Interviewer: The target is a bacterial SnoaL-like domain-containing protein: MHPFRSAVEARDAAAVEALLADDVVFVSPVAFPPYPGKAITAAILRGALRVFEDFRYVREIAGERDHALVFEATVGGKQVTGCDFLHLDEDGLIDEVMVMVRPLSGANALAEAMGAQFDQIRREAAAQA

The starting antibody Fv is: VH: QVQLVQSGAEVKKPGASVKVSCKASGYTFTRGYINWMRQAPGQGLEWMGWIYPRNGETTYADKFQGRVTFTLDTSISTAYMELSRLRSDDTAVYYCARSSKKIRSLEYWGQGTLVTVSS VL: DVVMTQSPLSLPVTLGQPASISCRSSQSLLDRKGYNYLHWYLQKPGQSPQLLIYLAEFRASGVPDRFSGSGSGTDFTLKISRVEAEDVGVYYCMQSLDTPYTFGQGTKLEIK

The predicted pose of the binder on its target:
Amino acid sequence: MHPFRSAVEARDAAAVEALLADDVVFVSPVAFPPYPGKAITAAILRGALRVFEDFRYVREIAGERDHALVFEATVGGKQVTGCDFLHLDEDGLIDEVMVMVRPLSGANALAEAMGAQFDQIRREAAAQA
Amino acid sequence: QVQLVQSGAEVKKPGASVKVSCKASGYTFTRGYINWMRQAPGQGLEWMGWIYPRNGETTYADKFQGRVTFTLDTSISTAYMELSRLRSDDTAVYYCARSSKKIRSLEYWGQGTLVTVSS
Amino acid sequence: DVVMTQSPLSLPVTLGQPASISCRSSQSLLDRKGYNYLHWYLQKPGQSPQLLIYLAEFRASGVPDRFSGSGSGTDFTLKISRVEAEDVGVYYCMQSLDTPYTFGQGTKLEIK
Repeated sequence: MHPFRSAVEARDAAAVEALLADDVVFVSPVAFPPYPGKAITAAILRGALRVFEDFRYVREIAGERDHALVFEATVGGKQVTGCDFLHLDEDGLIDEVMVMVRPLSGANALAEAMGAQFDQIRREAAAQA
Repeated sequence: QVQLVQSGAEVKKPGASVKVSCKASGYTFTRGYINWMRQAPGQGLEWMGWIYPRNGETTYADKFQGRVTFTLDTSISTAYMELSRLRSDDTAVYYCARSSKKIRSLEYWGQGTLVTVSS
Repeated sequence: DVVMTQSPLSLPVTLGQPASISCRSSQSLLDRKGYNYLHWYLQKPGQSPQLLIYLAEFRASGVPDRFSGSGSGTDFTLKISRVEAEDVGVYYCMQSLDTPYTFGQGTKLEIK
């Protein structure tokens, strides 16, 4: 079990951040541009923790440097199933977090909820300075 | 805090060599590349190459190939740049800077080392 | 080698007004994953360069939001929405898609 799973289930944002490489990239399930850098990635993950309700991981598939963590959650009253794909660098730190979600109505609810959070996410990322 | 501290200014004669040190602190030294740049007085920035502290791999810009050598002392988290067969047009401020593997921007810079080459 | 061309090379600006600096590369800097390996630096008088914008559009930590970067492929722009006295210095773009990494010639921003 990758420690990212236990950190997220504990809602421990600091523990999640400690697992990230400085040059980590976040690939969003609902917006096209990747988000490069630890500060913005950590802020996005903190925002996701605020948005998802009843979040739990239900399946984990582990390779040498790749982990797939399937989750179930609720956002905006809609049930979602998603997957956090983690890639690990040579030191075992996460250098990519890619998220996919279904169904479409849940993905739309997620896009709306995260959009509402994004001013706060940007402020939190900037405050890391 | 990530910090790169370089050795002090040097005055050299043509034909000599110079070795500039760059001591890193505030991060795991094997994480990322140490890049070397120079800037002649009143001129722009010029990339000289990088060394990867994890494995010692180097890349040199063609212009400096054969005259520049990058080395490491990992026990003190220090990178070195040695430039040989100095000429007056090697007079410049030399910088080290750290870059990450995936983003490849020069995030943290040393304070610079002035090397003056004159007769 | 990838050639980086900045314009203008000299940029006098009235305090509080916007400023814009162009950078053009001889080759596309866009990689397969959608990143443009183009970065912007500011060298204030007497100082080392400092990173402002990485991967064309992302502000480095501690950089004020009046700085923004845009562009893709071969054409990139750095904008300052309202120039302040502390913005004086020389601005460089740099590509890191391929070695050797290469810089633009620099744009000297001055308050007129």

Every structure and binding outcome here is a computed prediction rather than a measurement.

Numbering each chain sequentially, how would binding shift with heavy-chain K102Y?

Designer: It is predicted to weaken. Lys102, in CDR-H3, makes a backbone hydrogen bond to target Asp23 and rests against both Asp23 and Asp95. Tyrosine cannot be placed reliably in the model, so its contacts offer no explanation. The starting design remains the parent sequence.

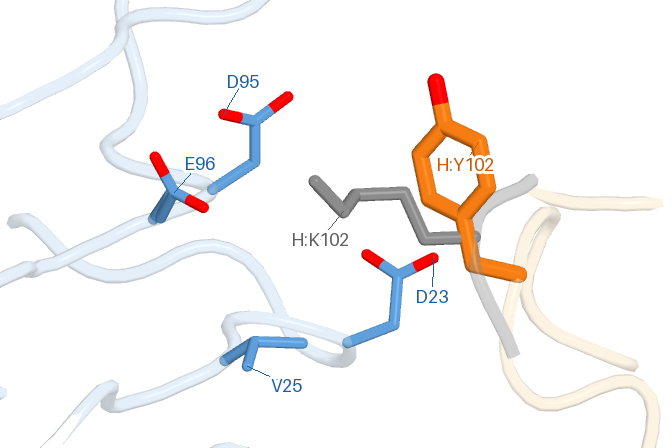
Heavy-chain K102Y, with the old side chain gray, the new one orange, and target Asp23, Val25, Asp95 and Glu96 blue. Here and below, any dashes link polar atoms that lie close in one sampled model; the description keeps to bonds found in a majority of the models.

Interviewer: True or false: the light-chain F58W variant binds less tightly than the parent sequence.

Designer: False; it is predicted to bind more tightly. Phe58, in CDR-L2, lies against target Pro36. Tryptophan keeps that contact and also reaches target Tyr35 and Ile40. The larger ring probably covers more of this hydrophobic patch, outweighing the loss of a salt bridge between heavy-chain Lys101 and target Glu90. The swap joins the parent sequence.

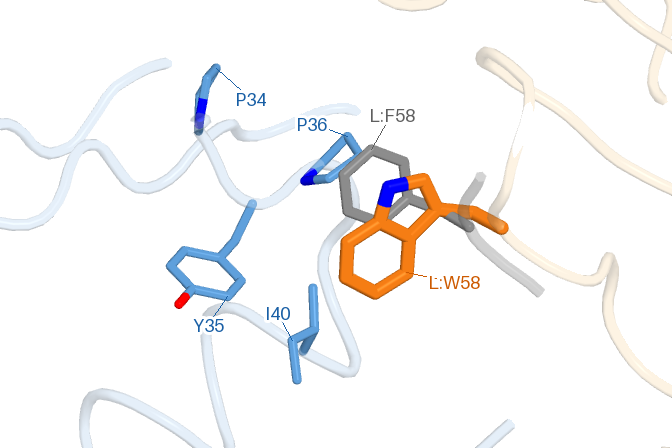
Light-chain F58W beside target Pro34, Tyr35, Pro36 and Ile40.

Interviewer: Is binding better after heavy-chain K102N, or not?

Designer: Better, the prediction says. Asparagine retains the backbone hydrogen bond to target Asp23, adds hydrogen bonds to the backbones of Asp23 and Asp95, and trades packing against Asp95 for Val25. Its short, neutral amide seems well suited to the target's exposed backbone. Light-chain Tyr54, a framework residue, loses its hydrogen bond to the backbone of target Pro36, but the swap is carried forward.

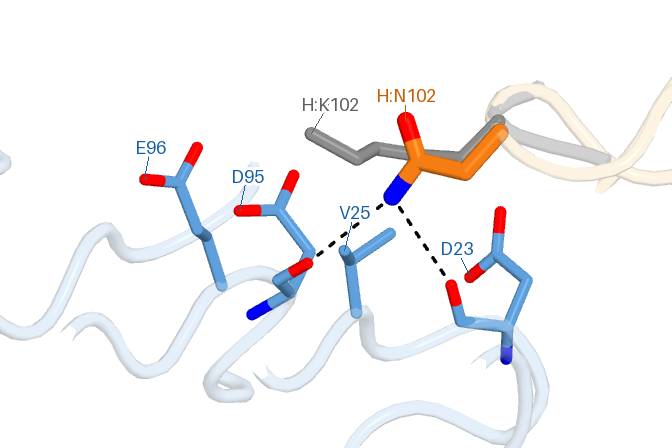
Heavy-chain K102N with target Asp23, Val25, Asp95 and Glu96.

Interviewer: How should heavy-chain N102D rank against the parent sequence?

Designer: Far below it in predicted binding. The backbone hydrogen bond to target Asp23 survives, but asparagine's added bonds disappear, and a negative charge now sits near target Asp23 and Asp95. Since the side chains are so similar in shape, repulsion and the missing hydrogen-bond donor are the likely causes. Asn102 stays.

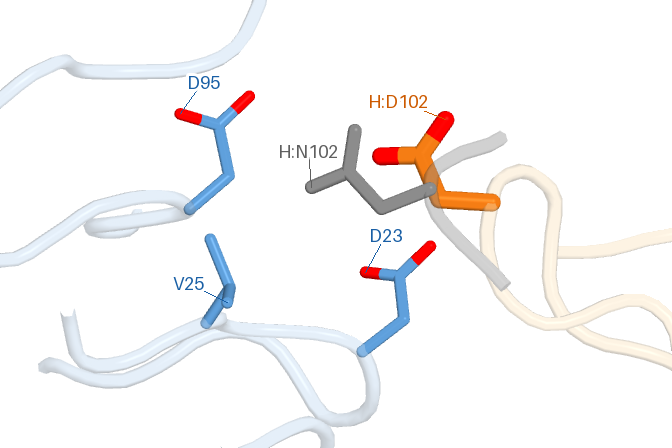
Heavy-chain N102D among target Asp23, Val25 and Asp95.

Interviewer: How does light-chain S61G fare against the parent sequence?

Designer: About equally, in the model. Ser61, in CDR-L2, only grazes target Ala129, and glycine has no consistent contact, so there is apparently little to lose. The parent sequence keeps serine.

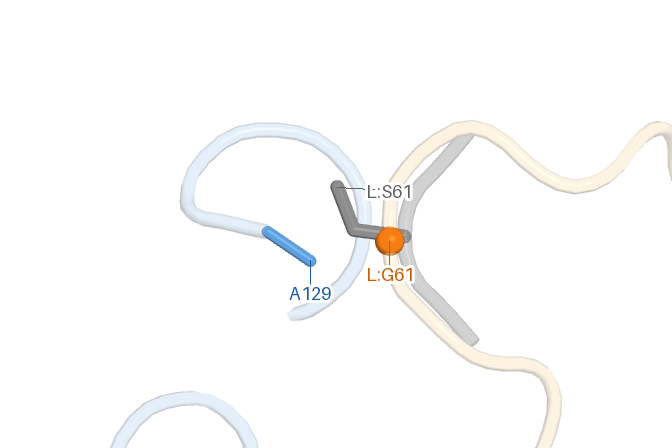
Light-chain S61G near target Ala129.

Interviewer: Is heavy-chain R54M favourable or unfavourable for binding?

Designer: Unfavourable, as computed. In the parent sequence, Arg54 of CDR-H2 lies along target Glu90 and forms salt bridges with Glu90 and Asp91. Methionine still touches Glu90 but has no charge to offer this acidic loop, which probably explains the drop. The swap is set aside.

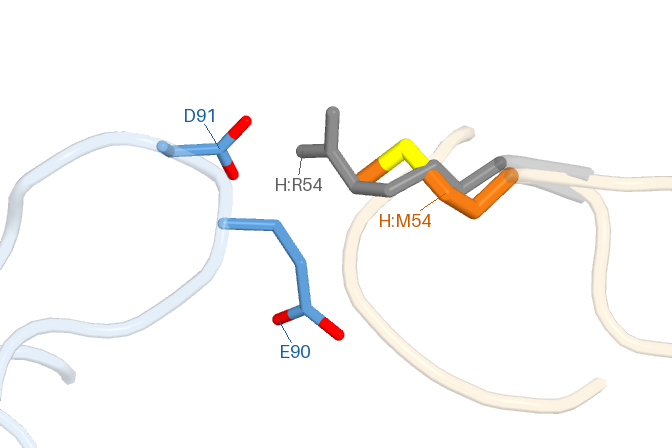
Heavy-chain R54M beside target Glu90 and Asp91.

Interviewer: How would binding shift if the binder took on light-chain W58F?

Designer: It would be expected to weaken. Going back to phenylalanine leaves only the contact with target Pro36, giving up Tyr35 and Ile40. Heavy-chain Asn102 also slips away from target Val25. This step supports the idea that the broader ring matters, and Trp58 is retained.

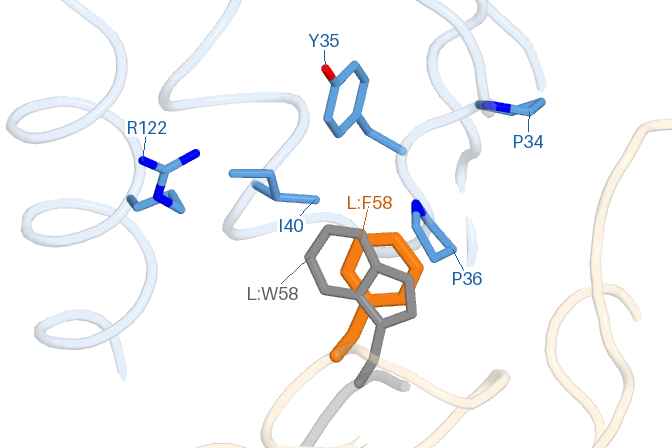
Light-chain W58F with target Pro34, Tyr35, Pro36, Ile40 and Arg122.

Interviewer: True or false: the heavy-chain R54F variant binds less tightly than the parent sequence.

Designer: True, its modelled binding is weaker. Phenylalanine leans on target Glu90, but the salt bridges to Glu90 and Asp91 are gone. Heavy-chain Arg31 gains some packing against target Asp91, apparently too little to compensate. Arg54 stays.

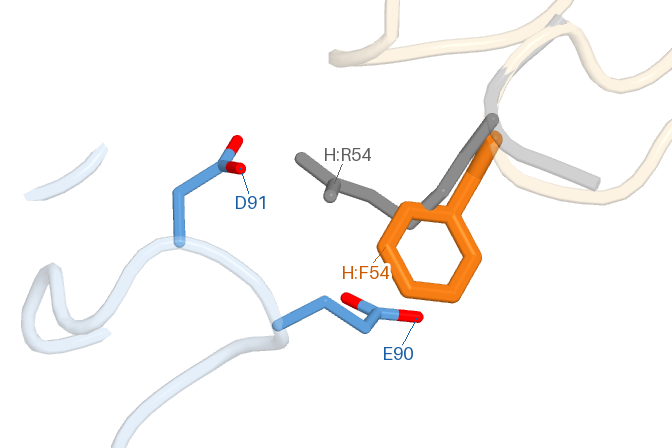
Heavy-chain R54F next to target Glu90 and Asp91.

Interviewer: Is binding better after heavy-chain S100I, or not?

Designer: No, it is predicted to be worse. Serine and isoleucine both sit against target Asp23 at this CDR-H3 position, but with isoleucine the neighbouring heavy-chain Lys101 loses its backbone hydrogen bond to that aspartate. The bulky, branched side chain may nudge the loop out of place. The parent sequence is unchanged.

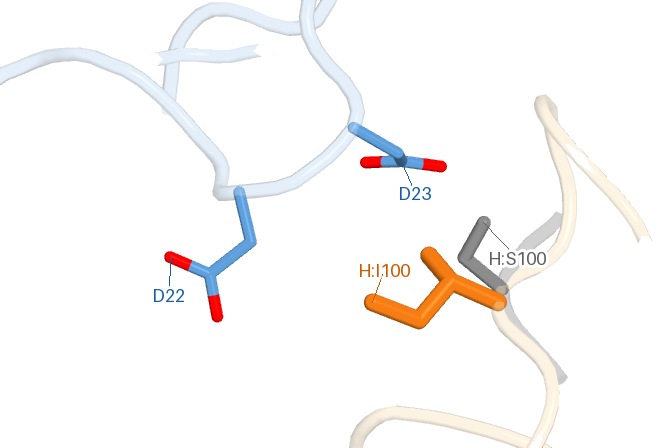
Heavy-chain S100I near target Asp22 and Asp23.

Interviewer: Where does heavy-chain R54Y rank against the parent sequence?

Designer: Below it in computed binding. Tyrosine behaves like phenylalanine: it touches target Glu90 without the salt bridges, while heavy-chain Arg31 settles against target Asp91. Methionine, phenylalanine and tyrosine all fall short, suggesting that positive charge is what counts here. Arginine is kept.

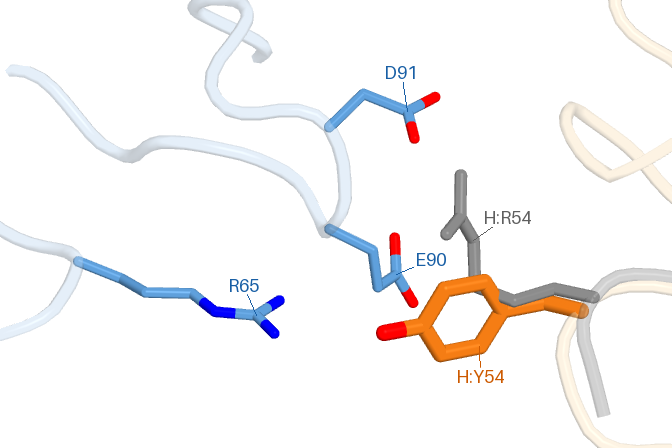
Heavy-chain R54Y with target Arg65, Glu90 and Asp91.

Interviewer: Briefly, how does light-chain K33G compare with the parent sequence?

Designer: It fares worse in the prediction. Lys33, in CDR-L1, forms a salt bridge with target Glu96, whereas glycine merely brushes target Pro34. Heavy-chain Asn102 also loses touch with target Val25, though the missing charge pair is the likelier cause. Lys33 remains.

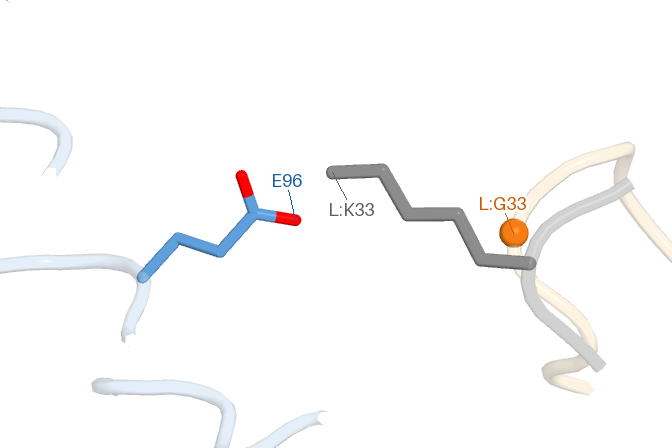
Light-chain K33G near target Glu96.

Interviewer: State whether heavy-chain S100D is favourable or unfavourable for binding.

Designer: The model finds it unfavourable. Aspartate contacts target Asp23 as serine does, but brings like charges together, and they probably repel. Taken with the isoleucine step, this suggests a position suited to something small and uncharged. Ser100 stays.

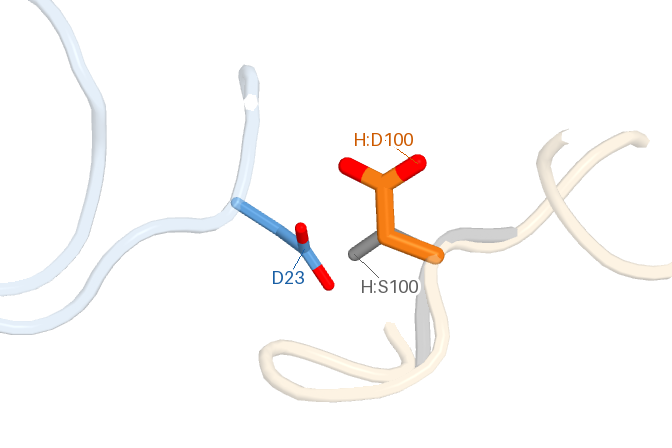
Heavy-chain S100D beside target Asp23.

Interviewer: How would binding shift with heavy-chain R31G?

Designer: It is predicted to weaken. Arg31, in CDR-H1, forms salt bridges with target Asp89 and Asp91, while glycine hardly reaches Asp91. Elsewhere, heavy-chain Asn102 leaves target Val25, heavy-chain Arg98 pairs with target Asp22, and light-chain Tyr54 regains its hydrogen bond. Those gains apparently cannot replace the hold of Arg31 on the acidic loop, and the swap is dropped.

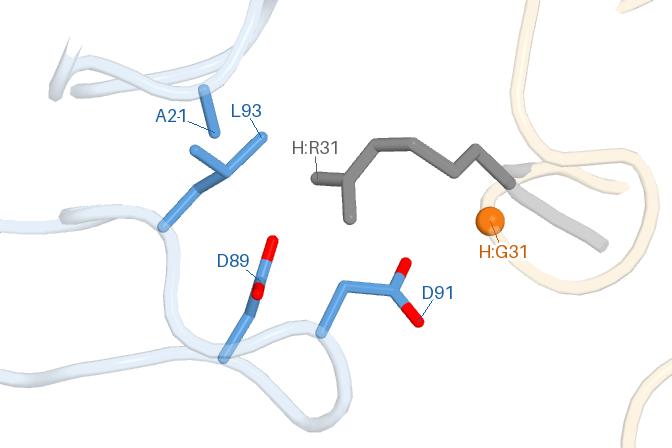
Heavy-chain R31G with target Ala21, Asp89, Asp91 and Leu93.

Interviewer: True or false: the light-chain Y35L variant binds less tightly than the parent sequence.

Designer: False; its predicted binding is tighter. Light-chain Tyr35, in CDR-L1, contacts target Val25, Pro34 and Pro36. Leucine keeps only Pro34, and heavy-chain Asn102 loses its contact with target Val25 too. These contacts do not explain the improvement. The swap enters the parent sequence.

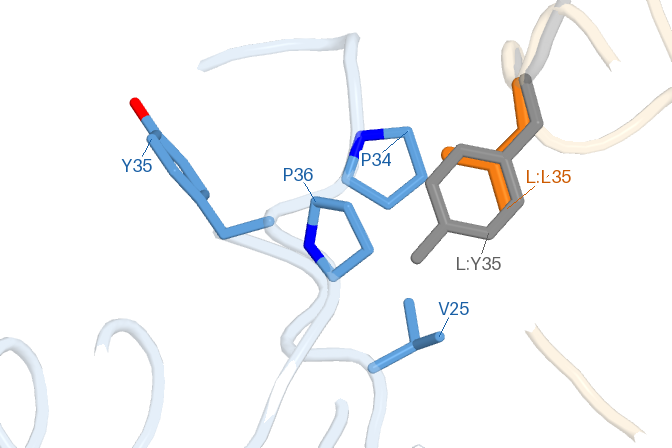
Light-chain Y35L beside target Val25, Pro34, Tyr35 and Pro36.

Interviewer: Which design is best overall?

Designer: The one combining heavy-chain K102N with light-chain Y35L/F58W. Its predicted binding is far better than that of the starting design, and its interface is modelled with confidence. Its sequence is: VH: QVQLVQSGAEVKKPGASVKVSCKASGYTFTRGYINWMRQAPGQGLEWMGWIYPRNGETTYADKFQGRVTFTLDTSISTAYMELSRLRSDDTAVYYCARSSKNIRSLEYWGQGTLVTVSS VL: DVVMTQSPLSLPVTLGQPASISCRSSQSLLDRKGLNYLHWYLQKPGQSPQLLIYLAEWRASGVPDRFSGSGSGTDFTLKISRVEAEDVGVYYCMQSLDTPYTFGQGTKLEIK

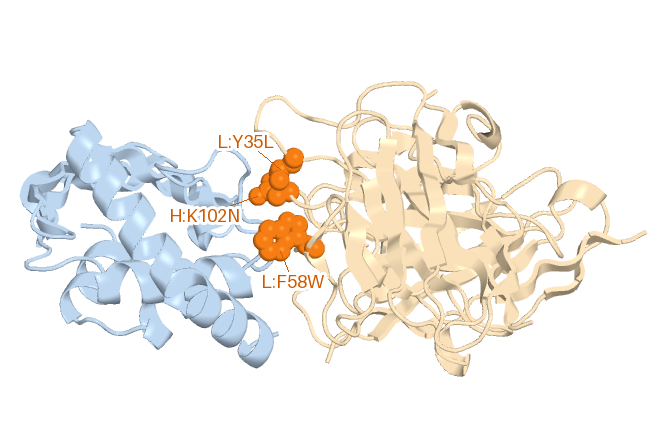
The whole final complex, with the target pale blue, the binder pale orange, and the side chains that differ from the start as orange spheres.

Interviewer: What does this target want from a binder?

Designer: The predictions favour positive side chains facing several of its acidic residues: heavy-chain Arg31 at target Asp89 and Asp91, heavy-chain Arg54 at target Glu90 and Asp91, and light-chain Lys33 at target Glu96.

Around target Asp23, they favour hydrogen bonding and a compact fit. That means a small, neutral serine at heavy-chain 100, an intact backbone bond from heavy-chain Lys101, and an amide at heavy-chain 102, where asparagine outranks even lysine despite the nearby acids.

On the hydrophobic patch, they favour a broad tryptophan ring at light-chain 58, spanning target Tyr35, Pro36 and Ile40, but the smaller leucine over tyrosine at light-chain 35. Heavy-chain Ile103 and light-chain Tyr54 and Leu55 also surround target Pro36, though no step tests them. Light-chain 61 appears to accept serine or glycine.

The predictions argue against removing the positive charges at heavy-chain 31 and 54 or light-chain 33, shrinking the ring at light-chain 58, and putting isoleucine at heavy-chain 100 or tyrosine at 102. They also disfavour a negative charge beside target Asp23, most strongly at heavy-chain 102.